Mutational analysis of a minibinder against a PaaI family thioesterase

The starting design is a 63-residue minibinder for which modelling finds no reliable placement on its target, a PaaI family thioesterase from Hyphomicrobiales. All structures and binding effects described here are computed predictions, and none has been measured.

Target sequence: MSDRKTGLKWGADEILAFLERDFPQVFRNGQSYAIERLEPKGVSVRLIAGEAQLRPGGTVSGPTMMELVDLAMYMMLLARHGDAARLCVTTNFSISFLRKPPPGDIVVDLELIKHGRALSVGDARVHAAGREMLVAHGECTYHMVSDSATQSR

Starting design: YEKFKLSYDQLMPYLYLHSFAEQNAGDKKAVREALEALMKEARDAGDKDFVRLLEFFEKDYFQ

This is the structural model for those sequences.
Amino acid sequence: MSDRKTGLKWGADEILAFLERDFPQVFRNGQSYAIERLEPKGVSVRLIAGEAQLRPGGTVSGPTMMELVDLAMYMMLLARHGDAARLCVTTNFSISFLRKPPPGDIVVDLELIKHGRALSVGDARVHAAGREMLVAHGECTYHMVSDSATQSR
Amino acid sequence: YEKFKLSYDQLMPYLYLHSFAEQNAGDKKAVREALEALMKEARDAGDKDFVRLLEFFEKDYFQ
């Protein structure tokens, strides 16, 4: 089995190395992430929660799930574009919190439902590891900075 | 269930408030002051959706 999908510039190790170098704050307070699936139009990302990410009572918070969804979208675009996606920006973010998650790992399954030159839209389904029931559903719209190589005012 | 729609400029300050609250769990006065500062900025900007999100945080954190 090949270790790289057709059409992807970066694999999981390259994405994670980039984040460790350029955005180390995503690993703050002992939290970490694993990329469990990486395809041309989809990614699955596991949040390995540290103690700081758990609310009193042992559940992962809403803000932490929002961060996971946004990061998964960013990772998907990094996989497709490499460094050219470094400066892409979120133009819209929506999320519905459906159920309280149990303590422990949470997984987002993100699918690109549109990938155009200017805009990309991802659909995100969040669930506890090993469970199919959704704890949250989100959508991200990112603006691709396709003209970042052209310096103008 | 709860549903929110945010821009980047709303999402990042909200996540920062949450991180601040986690780091300062024993100081409810400091967390309330941080929340109220963001609430004032949101109201001054006319950002009703962000105000609603901050009210959701207030209910969850101080209840």

Each round mutates the working design, meaning the best binder so far, and is judged against it. Residues of the thioesterase are marked as the target's, and all others belong to the binder.

Round 1 makes K3→N in the binder's strand and E22→T in its first helix, neither of which has an assignable contact. The variant is predicted to bind about as tightly as the starting design. It still lacks a dependable pose, so no structural reading is possible, and neither mutation is kept.

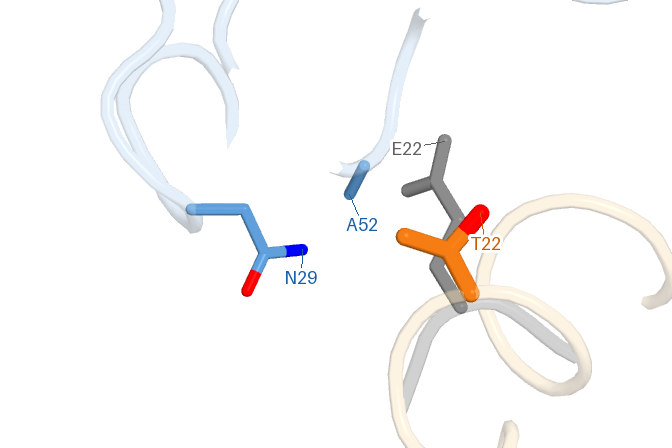
E22→T near target N29 and A52, with the old binder laid onto the new pose (old side chain gray, new one orange, target residues blue). Only one of the repeated predictions is pictured each time, with dashes for its possible hydrogen bonds; the discussion ignores those that don't recur across predictions.

Round 2 combines K3→H and F4→Y in the strand with S19→R in the first helix, again with no prior contacts to compare. Versus the working design, the variant is modelled to bind better, and it is carried forward. A defined pose emerges. H3 hydrogen-bonds to target S96 and the backbone of target I95, while Y4 pairs backbones with target I95 and rests against target I95 and F97. R19 forms a salt bridge with target E67 and lies against target Q25 and R28, despite the latter's like charge. Strand and helix plausibly both gain anchors, though no single mutation can take the credit.

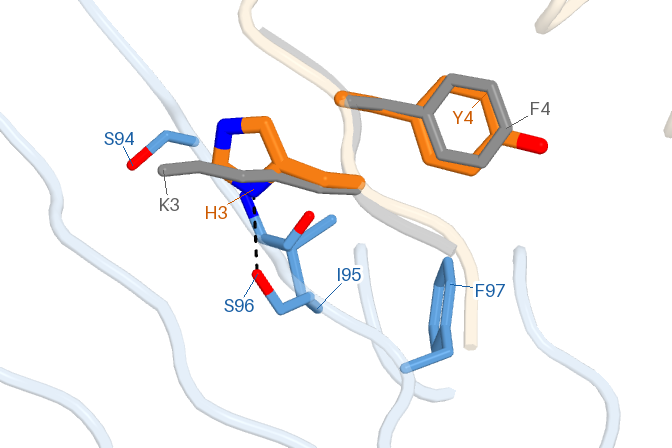
F4→Y and K3→H with target S94, I95, S96 and F97.

Round 3 makes Y8→G and M12→R in the first helix, where Y8 lies against target V89 and T90, and M12 against target R153. The variant is predicted to be a far stronger binder and becomes the working design. G8 makes a backbone-to-backbone hydrogen bond with target T91, R12 only grazes target V89, and L11 gains contact with target D70. Removing the bulky ring may let the main chain approach the target's strand, although the glycine is not tested alone.

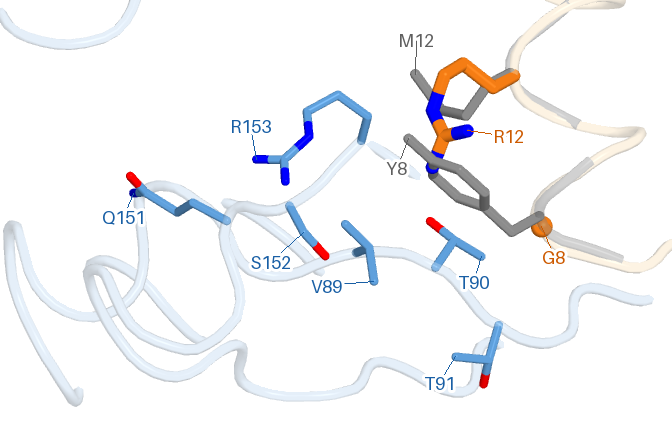
Y8→G and M12→R with target V89 to T91 and Q151 to R153.

Round 4 reverses two charges with E2→R and E22→K. E2 pairs backbones with target F97, while E22 has a salt bridge to target R28 and a backbone hydrogen bond with target N29. The mutations are expected to strongly disfavor complex formation and are dropped. The backbone bonds survive, and K22 turns to a hydrogen bond with target Q31 and a salt bridge with target E67. Both K22 and R19 are now away from target R28, a loss the new bonds apparently do not repay.

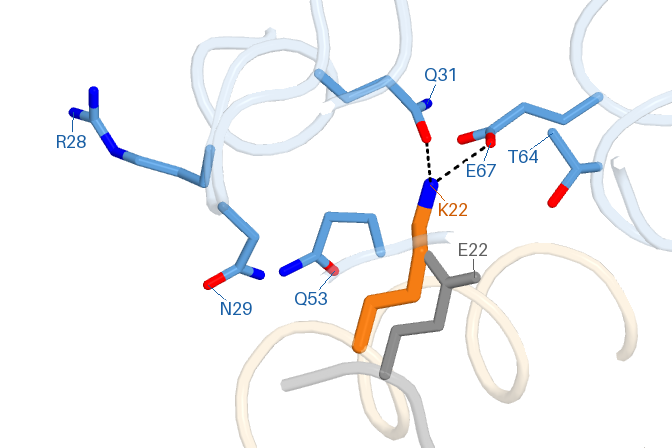
E22→K with target R28, N29, Q31 and E67.

Round 5 pairs Y4→Q with L53→M in the third helix. The Y4 ring touches target I95 and F97, and L53 touches target M66. Computed affinity is about the same, and the working design stays. Q4 keeps the backbone pairing without the ring's packing, M53 has no stable contact, and Y1 leaves target S96. L6 picks up target M66, which may partly compensate.

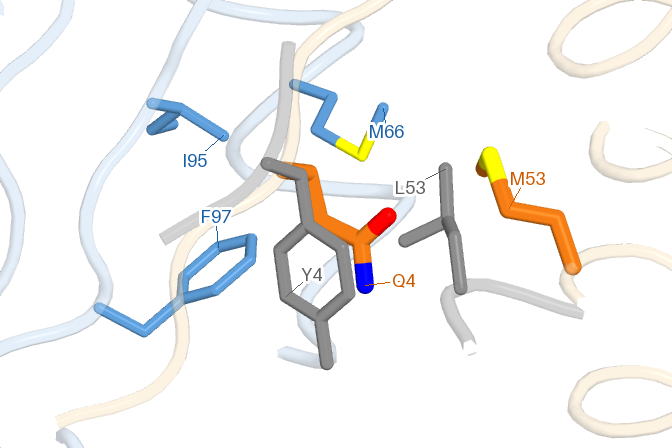
Y4→Q and L53→M with target M66, I95 and F97.

Round 6 introduces Y1→K, L15→N and E22→I. Y1 lies against target S96 and L98, L15 covers target M66, E67 and D70, and E22 pairs with target R28. The variant is modelled to bind far worse and is set aside. K1 merely brushes target F97, N15 hardly reaches target D70, and I22 rests on target N29 with no salt bridge. Y4 also slips off target I95, and Y14 off target P63. Lost leucine packing and lost charge pairing are both plausible causes.

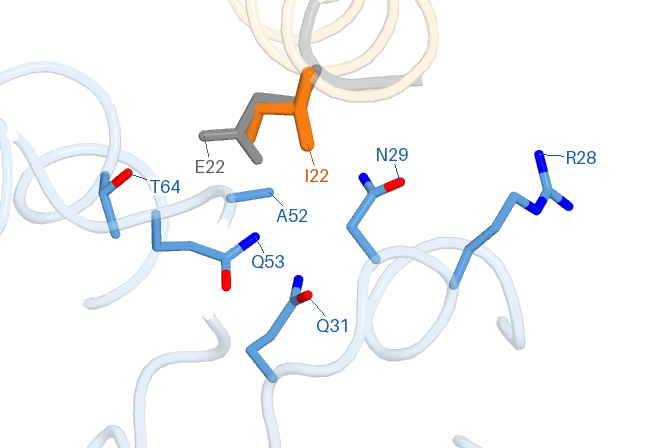
E22→I with target R28, N29 and Q31.

Round 7 tests H18→F alone, at a first-helix histidine that hydrogen-bonds to target R28 and T64 and sits against target P63 and T64. The variant is predicted to be about as good a binder, and H18 is retained. F18 preserves the packing without the hydrogen bonds, while L15 loses touch with target M66. A ring filling this space may matter more than its polar atoms.

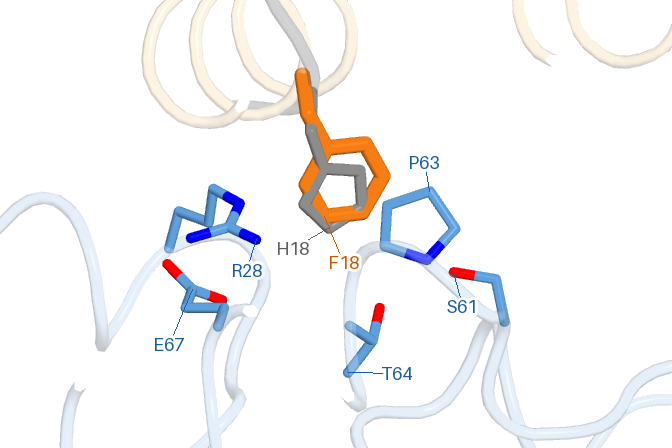
H18→F with target R28, P63 and T64.

Round 8 makes E2→K, L11→H and Y14→L. E2 pairs with the backbone of target F97, L11 nestles among target D70, T90 and F93, and Y14 covers target P63 and M66. The combination is expected to heavily disfavor complex formation and is discarded. The binder can no longer be placed reliably. A polar ring at 11 and a smaller side chain at 14 may disrupt the helix's hydrophobic face, but the three effects cannot be separated.

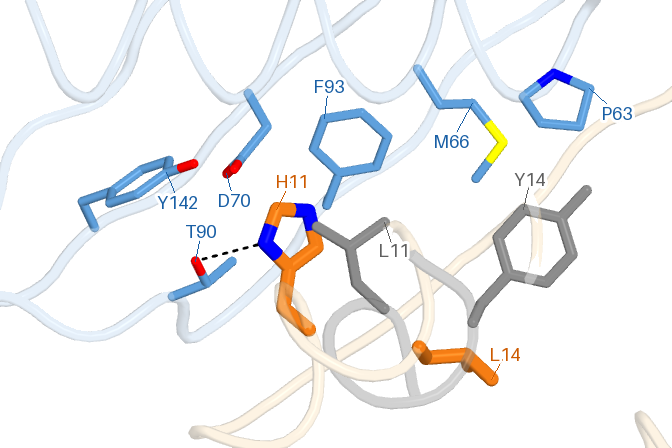
L11→H and Y14→L with target P63, M66, D70, T90 and F93.

Round 9 makes Y14→W, enlarging the ring that lies over target P63 and M66. The variant is predicted to bind less tightly than the working design and is not kept. W14 touches the same residues, so the contacts do not explain the decline. The larger indole may simply fit this surface less well.

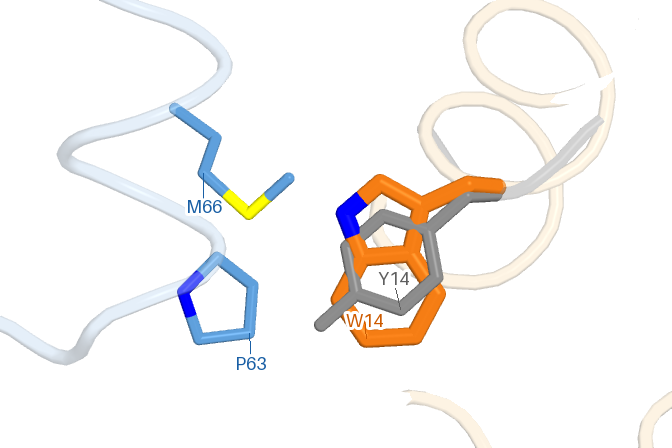
Y14→W with target P63 and M66.

Round 10 tests G8→L at the glycine whose backbone bonds to target T91. Versus the working design, it is computed to bind far worse, and glycine stays. L8 leans on target T90 and the backbone bond disappears, as does the packing of Y1 against target S96 and of Y4 against target I95. Tyrosine here also lacks that bond, which suggests that a bulky side chain holds the two backbones apart.

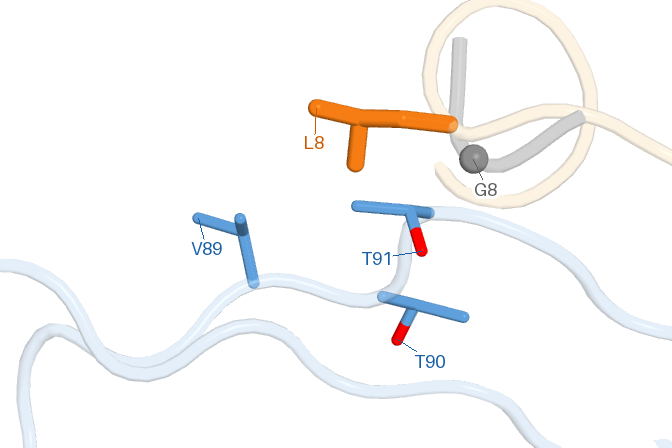
G8→L with target V89, T90 and T91.

Round 11 combines L15→P and L53→I. Both leucines touch target M66, and L15 also meets target E67 and D70. The variant is predicted to be a much weaker binder and is dropped. No trustworthy pose remains. Proline is the likelier cause, since it lacks the backbone amide hydrogen needed in the middle of a helix, but it is not isolated here.

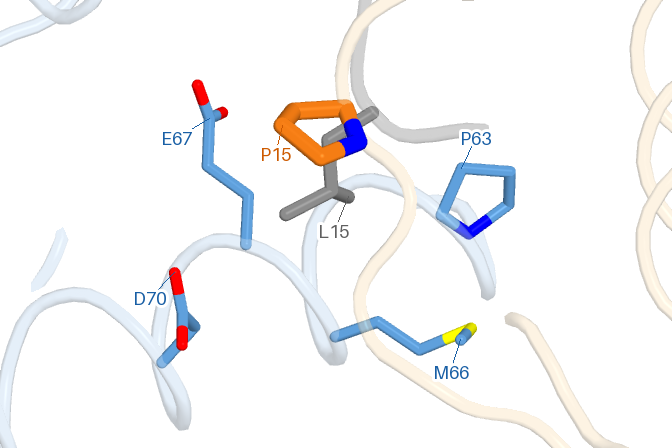
L15→P near target P63, M66, E67 and D70, with the variant laid onto the earlier design's pose.

Round 12 makes S7→N and R19→W. S7 only skims target T91 and N92, whereas R19 lies along target Q25 and R28 and forms the salt bridge with target E67. The pair is expected to strongly disfavor binding and is not adopted. N7 stays as peripheral as the serine, W19 touches only target R28, and Q23 loses its contact with that residue. The missing salt bridge is a probable contributor.

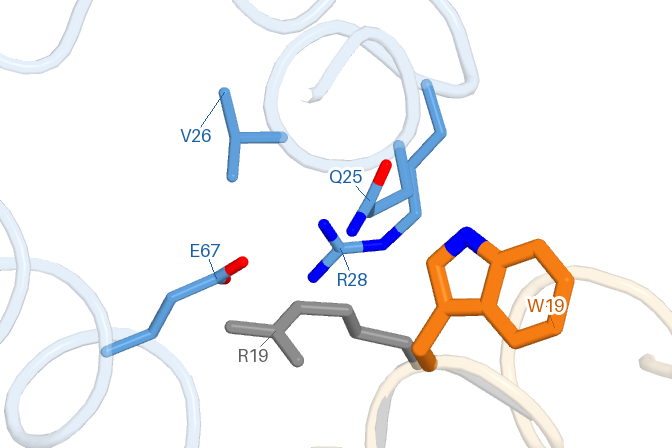
R19→W with target Q25, V26, R28 and E67.

Round 13 combines Y1→H, R19→W and E22→Q. Y1 touches target S96 and L98, while R19 and E22 form salt bridges with target E67 and R28, respectively. The variant is predicted to bind less tightly, leaving the working design unchanged. H1 has no lasting contact, W19 hydrogen-bonds to target E67, and Q22 to target R28. Packing at 19 and 22 is preserved, so neutral hydrogen bonds may be weaker substitutes for the charge pairs.

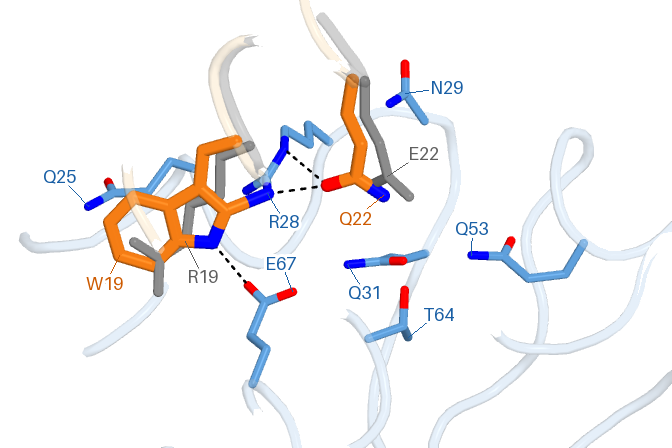
E22→Q and R19→W with target Q25, R28, N29 and E67.

Round 14 makes Y4→F, at the ring touching target I95 and F97, and R19→N, at the partner of target E67. The variant is modelled to bind far worse and is discarded. F4 keeps the backbone pairing but packs only against target F97. N19 hydrogen-bonds to target R28 and no longer reaches target Q25 or E67. Because round 5 tolerates losing the ring at position 4, the short, neutral residue at 19 is the likelier cause.

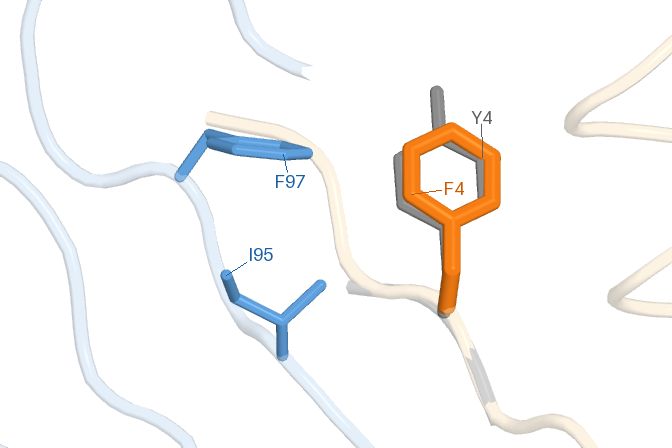
Y4→F with target I95 and F97.

Round 15 alters the first helix with Y14→L, L15→Q and R19→A. Y14 and L15 together cover target P63, M66, E67 and D70, and R19 spans target Q25, R28 and E67. The variant is predicted to be by far the weaker binder and is not kept. L14 retains only target M66, Q15 trades its packing for a hydrogen bond to target D70, and A19 touches only target R28. Reduced hydrophobic cover and the lost salt bridge probably add together.

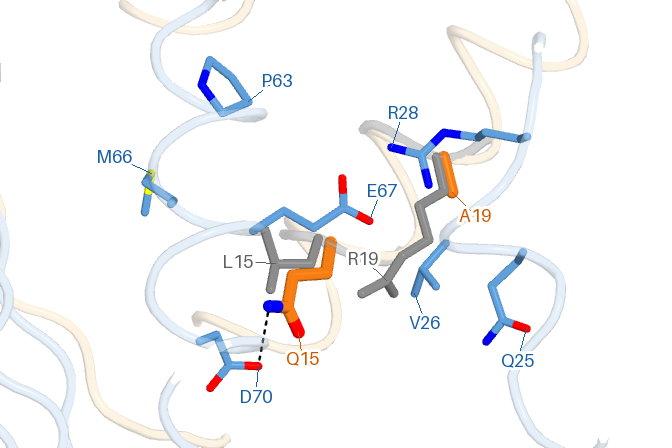
R19→A and L15→Q with target Q25, R28, M66, E67 and D70.

Round 16 tests Y1→H alone, at the terminal residue lying against target S96 and L98. The mutation is expected to favor complex formation and enters the working design. H1 makes no persistent contact, so the contacts do not account for the gain. The result does suggest that the decline in round 13 arises at position 19, position 22 or both.

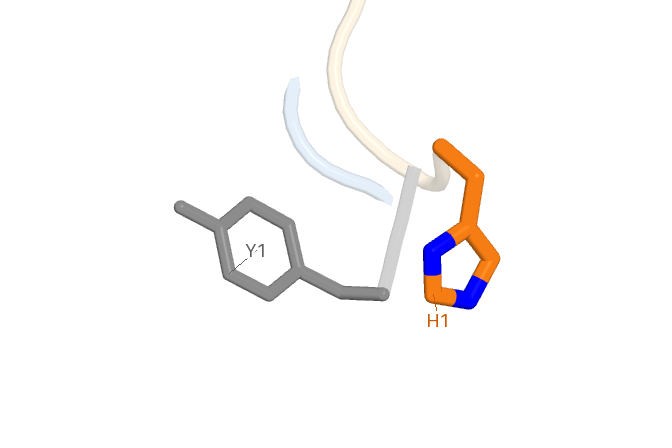
Y1→H, with the old binder laid onto the new pose and no target residue near enough to draw.

Round 17 makes E2→R, at the backbone partner of target F97, and Y14→F, over target P63 and M66. The variant is predicted to bind more tightly and is carried forward. R2 keeps the backbone bond and adds packing against target F97, F14 holds the tyrosine's contacts, and R19 settles against target E67. Either mutation may supply the gain. The hydroxyl at 14 appears dispensable, and the presence of R2 here points to E22→K as the main liability in round 4.

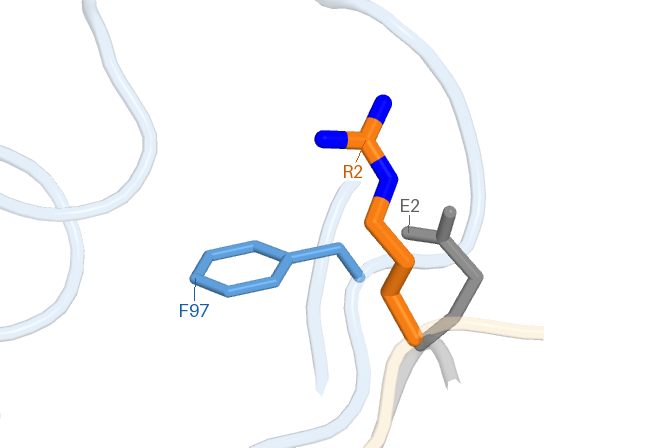
E2→R with target F97.

Round 18 combines R12→M and Y16→R in the first helix with F56→Q in the third. In the working design, R12 now hydrogen-bonds to the backbone of target T90, Y16 has no stable contact, and F56 grazes target P63. The variant is modelled to bind better and is adopted. M12 lies against target Q151 and R153, while R16 touches target R153 and hydrogen-bonds to the backbone of target S152. Q56 has no lasting partner, and H1 meets target L98. Engaging the target's C-terminal tail may outweigh the packing that L11 loses at target T90 and H18 at target T64, though the individual contributions are unresolved.

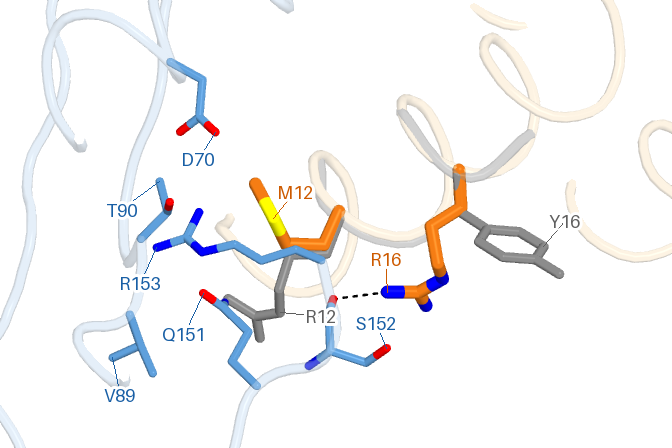
R12→M and Y16→R with target T90, Q151, S152 and R153.

The round 18 variant is the best design overall and is predicted to bind far better than the start, in a well-defined pose. It carries Y1→H, E2→R, K3→H, F4→Y, Y8→G, Y14→F, Y16→R, S19→R and F56→Q, with position 12 back at its original methionine.

Final design: HRHYKLSGDQLMPFLRLHRFAEQNAGDKKAVREALEALMKEARDAGDKDFVRLLEQFEKDYFQ

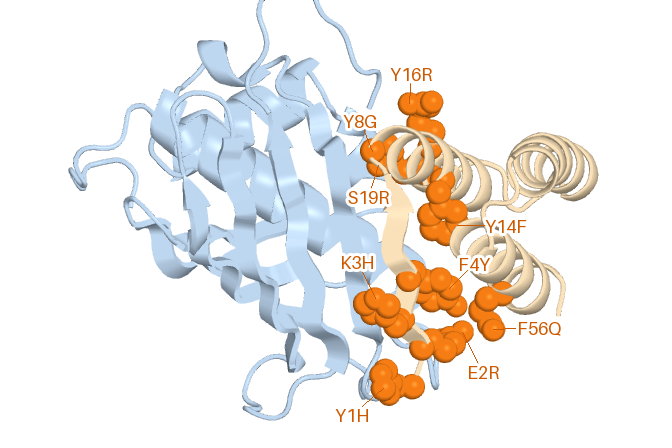
The whole final complex, with the target pale blue, the binder pale orange and side chains that differ from the start as orange spheres.

The predictions favor a binder that pairs its backbone with the target's strand, using positions 2, 4, 6 and 8 against target F97, I95, F93 and T91. Glycine is preferred at 8, whereas the side chain at 4 appears more flexible in identity. Histidine is favored over tyrosine at 1 and supplies hydrogen bonds at 3. On the first helix, the favored face has leucines at 11 and 15, a ring no larger than tyrosine at 14, and histidine or phenylalanine at 18, together covering the surface around target P63, M66, D70 and F93. Arginine at 19 and glutamate at 22 complement target E67 and R28, while methionine at 12 and arginine at 16 reach the target's tail.

The clearest things to avoid, by these predictions, are bulk at 8 and tryptophan at 14. Combined mutations also argue against polar residues at 11 or 15, proline within the first helix, and giving up the charge pairs at 19 and 22.